Antibody variants against a Bacillales thioesterase

Target, a thioesterase from Bacillales: MFTKQINVRFSECDGLGHVNNTTYYVYMEEARVDLFSLFIPTLDLNEWNLIVASTRCDYLRQVTFAETITVYTWLSRIGSSSMMIEHALQNADGLWVARGQAVMISYDYKDQQATPITADVREILSKHMSAPDGVPDIR

Starting antibody Fv: VH: EVQLVQSGAEVKKPGSSVKVSCKASGYSFDFHFLHWVRQAPGQGLEWIGEIIPVVDLANYNQKFKDRATLTVDKSTSTAYMELSSLRSEDTAVYYCAREGSGTSRGGHAAIWGQGTLVTVSS VL: DIQMTQSPSSVSASVGDRVTITCKASQGVNNLRAWYQQKPGKSPKLLIYAGNNLHSGVPSRFSDSGSGTDFTLTISSLQPEDFATYFCQQLKDPTLTFGGGTKVEIK

The site spans several target strands, bearing S54, R56, W74, R77, M84 and V103, with loops at S80, M129 and V135 and a helix carrying R122 and E123. VH covers the strands, VL reaches the helix, and both touch loops. Antibody residues are marked VH or VL and numbered sequentially along each chain; unmarked residues are the target's. All structures and binding effects here are computed rather than measured.

1. In the starting design, VH F31 rests against S54, T55, R56, M84 and V103, and VH R105 against M129. How does binding change with F to V at VH position 31 plus R to K at VH position 105? Predicted binding erodes, so the start remains the current lead. VH V31 only grazes R56, M84 and Q101, and VH K105 finds no steady partner. VH S28 also loses its hydrogen bond to R56, and VH V55 its contact with V103. Valine may be too small to cover these strands, though either substitution could be responsible.

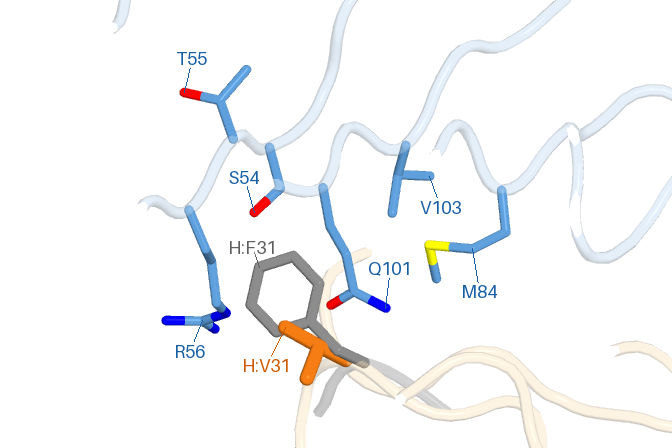
F to V at VH position 31, with the old side chain gray, the new one orange, and target residues including S54, R56, M84 and V103 blue. Each close-up shows one of several predicted models, with close polar atoms joined by dashes; some don't hold up in repeat predictions, and the text doesn't count them.

2. VH T103 lies against V135. Would T to V at VH position 103 be an upgrade? No, the prediction is more of a wash, and the current lead stays. VH V103 brushes V135 and D137, while VH I52 gains contact with M84. Threonine and valine have similar shapes, which may explain the tolerance.

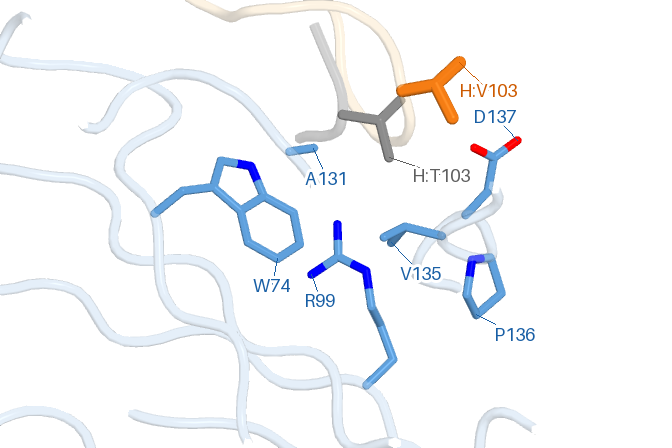
T to V at VH position 103, with target W74, V135 and D137.

3. VH F31 covers S54, T55, R56, M84 and V103. Would F to W at VH position 31 compromise the antibody's hold? Unlikely; the hold is predicted to tighten, and this mutant becomes the current lead. Tryptophan keeps those partners and adds Q101 and A102, while VH I52 settles against M84. The larger ring system probably buries more of the strand surface.

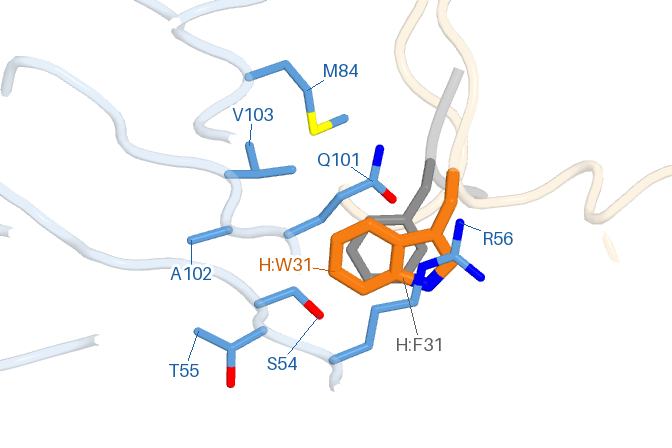
F to W at VH position 31, with target S54, R56, M84, Q101, A102 and V103.

4. VH G102 makes a backbone hydrogen bond to W74, and in the current lead VH G106 lightly touches S76 and M129. In what direction, if any, would G to I at VH position 102 plus G to L at VH position 106 move binding? Sharply downward in the prediction, so both glycines stay. The antibody cannot be placed on the target with confidence, leaving no contacts to interpret. Bulky side chains may crowd or distort CDR-H3, but their separate effects are unknown.

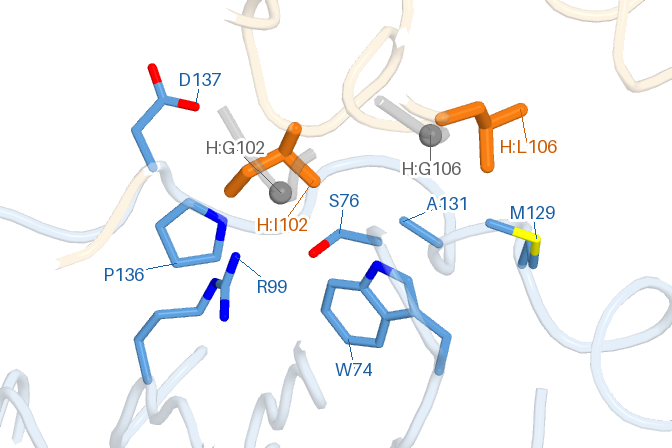
G to I at VH position 102 and G to L at VH position 106, with target W74, S76 and M129.

5. VH N59 skims G79 through S82, and VH S101 skims D137. What do N to H at VH position 59 and S to T at VH position 101 do to binding? They leave computed binding about as is, and neither is kept. VH H59 presses on S80 and hydrogen-bonds to S81, while VH T101 has no lasting contact. The current lead's hydrogen bond from VH T103 to D137 disappears, as does its contact between VH R105 and S130. Gains and losses plausibly cancel.

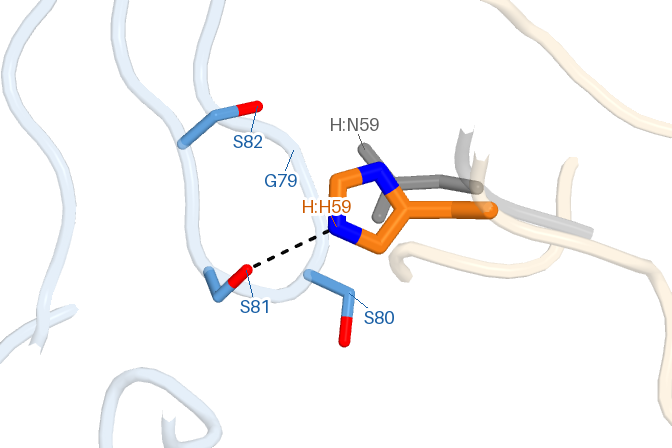
N to H at VH position 59, with target G79, S80, S81 and S82.

6. VL K92, in CDR-L3, forms a salt bridge with E123. Would swapping K to Y at VL position 92 be an upgrade? Yes, a predicted upgrade, and the mutant becomes the current lead. Tyrosine hydrogen-bonds to E123 and leans on S126, which also gains a hydrogen bond with VL N30. A ring lying against the helix appears to offer more than the salt bridge, perhaps because water competes for surface charges.

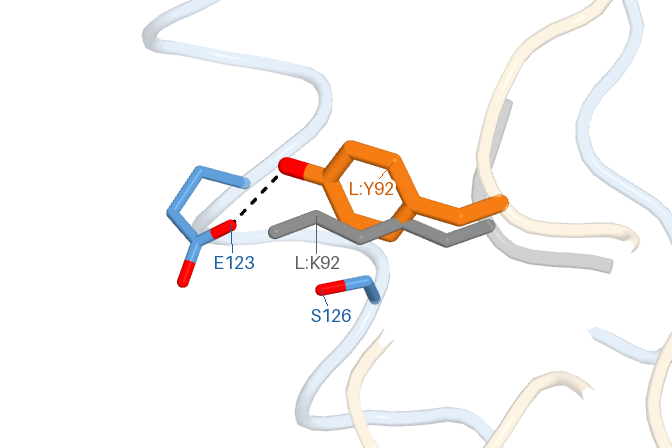
K to Y at VL position 92, with target E123 and S126.

7. VH S28 now makes only glancing contact with R56 and R139. Would S to N at VH position 28 compromise the hold? Unlikely; the modelled hold stays about the same, and serine remains. Asparagine touches the same arginines just as lightly, and VH T103 loses its hydrogen bond to D137. Exchanging small polar residues at this edge seems to matter little.

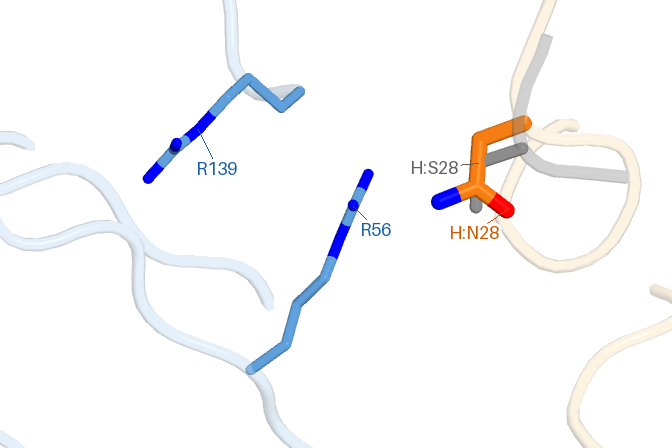
S to N at VH position 28, with target R56 and R139.

8. VH W31 spans S54 through R56, M84, and Q101 through V103. Which way, if at all, would W to Y at VH position 31 move binding? Downward, by prediction, so tryptophan stays. Tyrosine hydrogen-bonds to S54 and the T55 backbone, and VH N59 gains contact with S80, but the ring no longer lies against M84 or A102. Broad coverage seems to be worth more here than added hydrogen bonds.

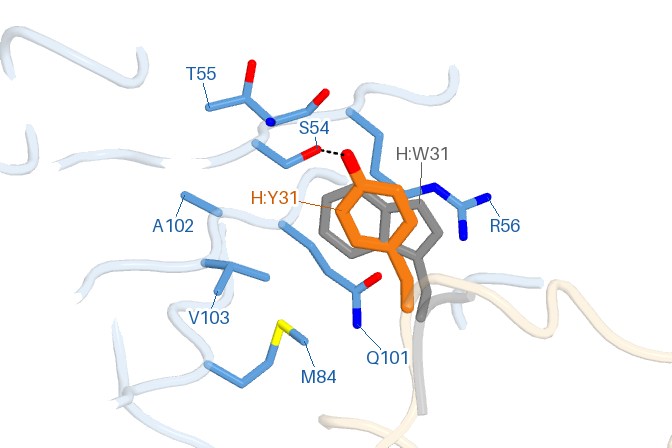
W to Y at VH position 31, with target S54, T55, M84 and A102.

9. VL Y92 hydrogen-bonds to E123 and rests on S126. How does Y to N at VL position 92 change binding? It erodes predicted binding, and the current lead stands. Asparagine only brushes R122 and S126. VL N30 loses its hydrogen bond to S126 and VH R105 its contact with S130, although VH N59 gains S80. The short amide probably lacks the reach and surface to engage the helix.

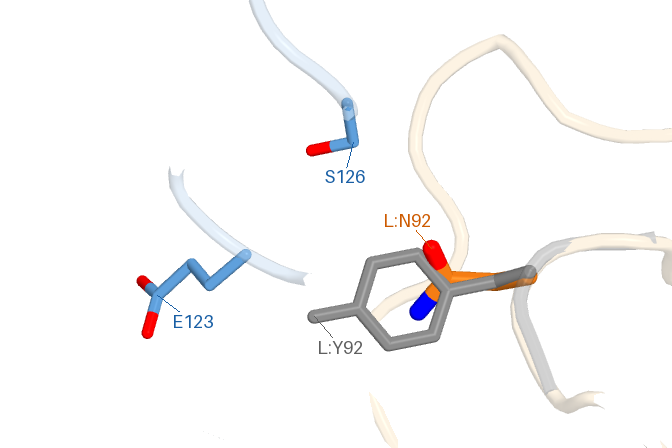
Y to N at VL position 92, with target E123 and S126.

10. Take VL Y92 again, with its partners E123 and S126. Would Y to W at VL position 92 be an upgrade? No, it is computed to be a wash, so tyrosine stays. Tryptophan lies against both partners without the hydrogen bond. Elsewhere, gains include a salt bridge from VH E99 to R77, and losses include the hydrogen bonds from VL N30 to S126 and VH T103 to D137. The tie suggests that an aromatic surface matters more here than the hydroxyl.

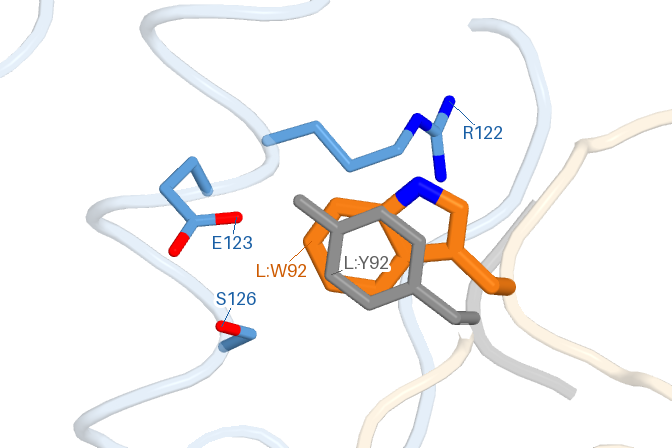
Y to W at VL position 92, with target R122, E123 and S126.

11. VL L96 just reaches R77. Would L to V at VL position 96 loosen the hold? Unlikely; the predicted hold is about the same, and leucine is retained. Valine also grazes R77, and VH N59 gains contact with S80. Neither aliphatic side chain seems to contribute much.

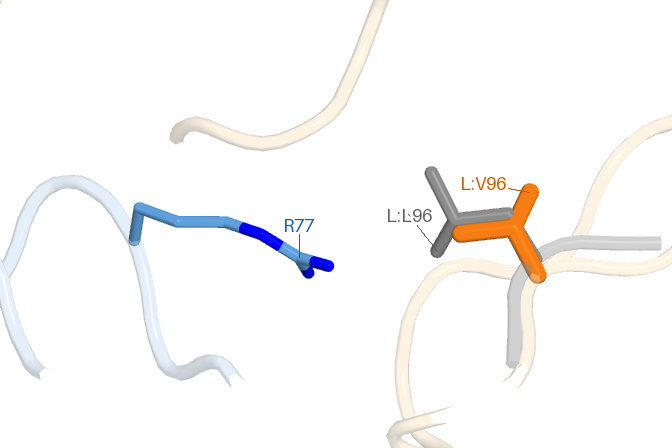
L to V at VL position 96, with target R77.

12. VH G102 meets W74 through a backbone hydrogen bond. In what direction, if any, would G to Y at VH position 102 move binding? Predicted binding moves downward, so glycine stays. Tyrosine keeps that bond and adds contacts with E86, Q101 and I138, while VH E99 gains a salt bridge to R77. However, VH T103 loses its hydrogen bond to D137, and VL Y92 its packing against S126. The contacts alone do not explain the result; the loop may need glycine's backbone freedom.

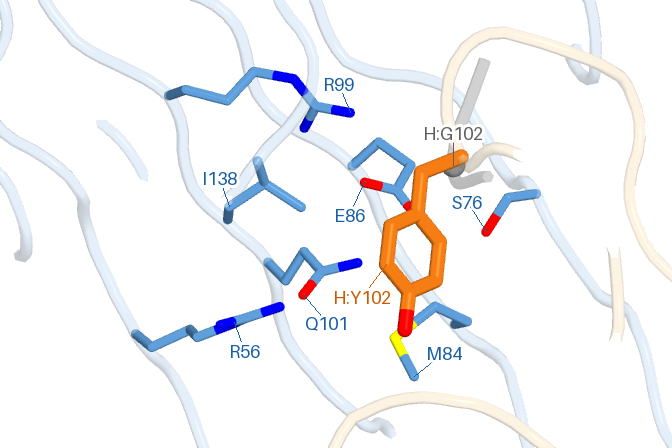
G to Y at VH position 102, with target E86, Q101 and I138.

13. VH R105 lies against M129 and S130, and VL P94 against G79, S80 and R122. How does binding respond to R to P at VH position 105 plus P to D at VL position 94? The pair boosts predicted binding, and this mutant becomes the current lead. VH P105 keeps M129, while VL D94 rests on S80 and hydrogen-bonds to it. VH N59 also gains S80, and VH E99 closes on R77 in a salt bridge. Lost are the contacts of VH I52 with M84 and VH V54 with S54, and the hydrogen bond from VH T103 to D137. Proline may stiffen CDR-H3 and aspartate may suit the serine-rich target loop, but neither can be credited alone.

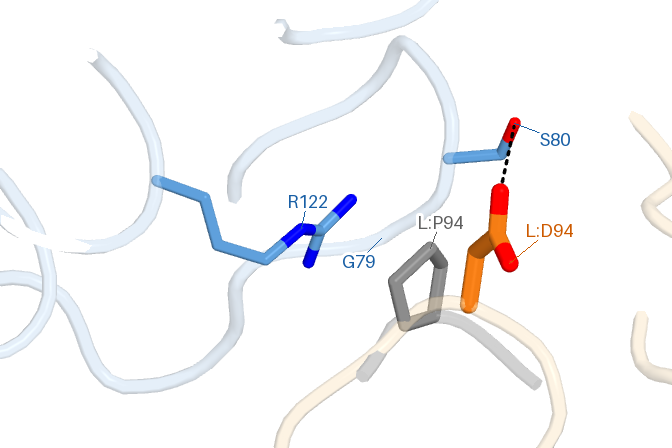
P to D at VL position 94, with target G79, S80 and R122.

14. VH T103 still sits against V135. Would T to I at VH position 103 be an upgrade? No, the prediction is about level, and threonine stays. Isoleucine contacts V135 and D137 and makes a backbone hydrogen bond to W74. These additions bring no clear benefit, suggesting that the position accepts several beta-branched residues.

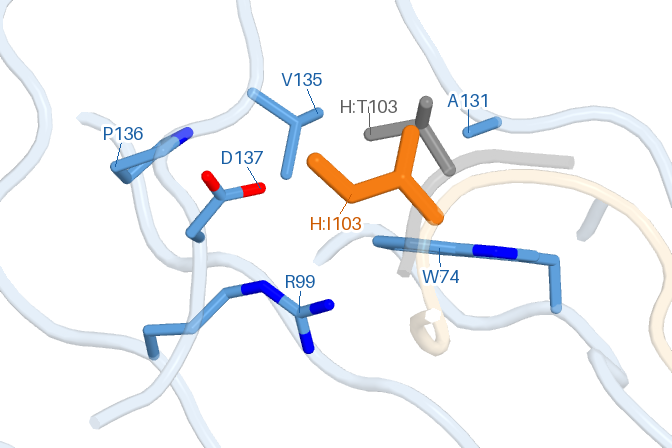
T to I at VH position 103, with target W74, V135 and D137.

The best design overall is mutant 13, which carries VH W31, VH P105, VL Y92 and VL D94. It is predicted to bind far better than the start, and its interface is modelled with confidence.

Its sequence: VH: EVQLVQSGAEVKKPGSSVKVSCKASGYSFDWHFLHWVRQAPGQGLEWIGEIIPVVDLANYNQKFKDRATLTVDKSTSTAYMELSSLRSEDTAVYYCAREGSGTSPGGHAAIWGQGTLVTVSS VL: DIQMTQSPSSVSASVGDRVTITCKASQGVNNLRAWYQQKPGKSPKLLIYAGNNLHSGVPSRFSDSGSGTDFTLTISSLQPEDFATYFCQQLYDDTLTFGGGTKVEIK

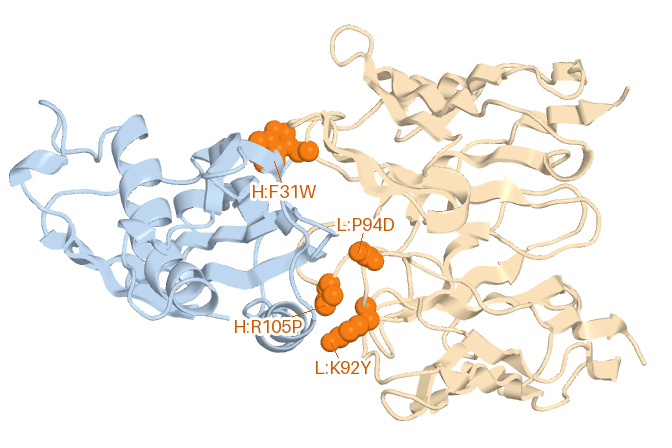
The final complex, with the target pale blue, the antibody pale orange, and side chains that differ from the start as orange spheres.

Against this target, the predictions favor a large aromatic at VH position 31, best of all tryptophan, spread across the strands from S54 to M84 and V103. They favor another aromatic, tyrosine or tryptophan, at VL position 92 against the helix around E123. Proline at VH position 105, beside M129, and aspartate at VL position 94, bonded to S80, are favored as a pair. In the final model, acidic VH E50 and VH E99 pair with R77, while VH G102 and VH G106 make backbone hydrogen bonds to W74 and S76.

The substitutions tried at VH positions 28, 59, 101 and 103 and VL position 96 make little predicted difference. The predictions argue against shrinking VH W31, putting a short polar residue at VL position 92, or adding bulk at VH G102, alone or together with VH G106.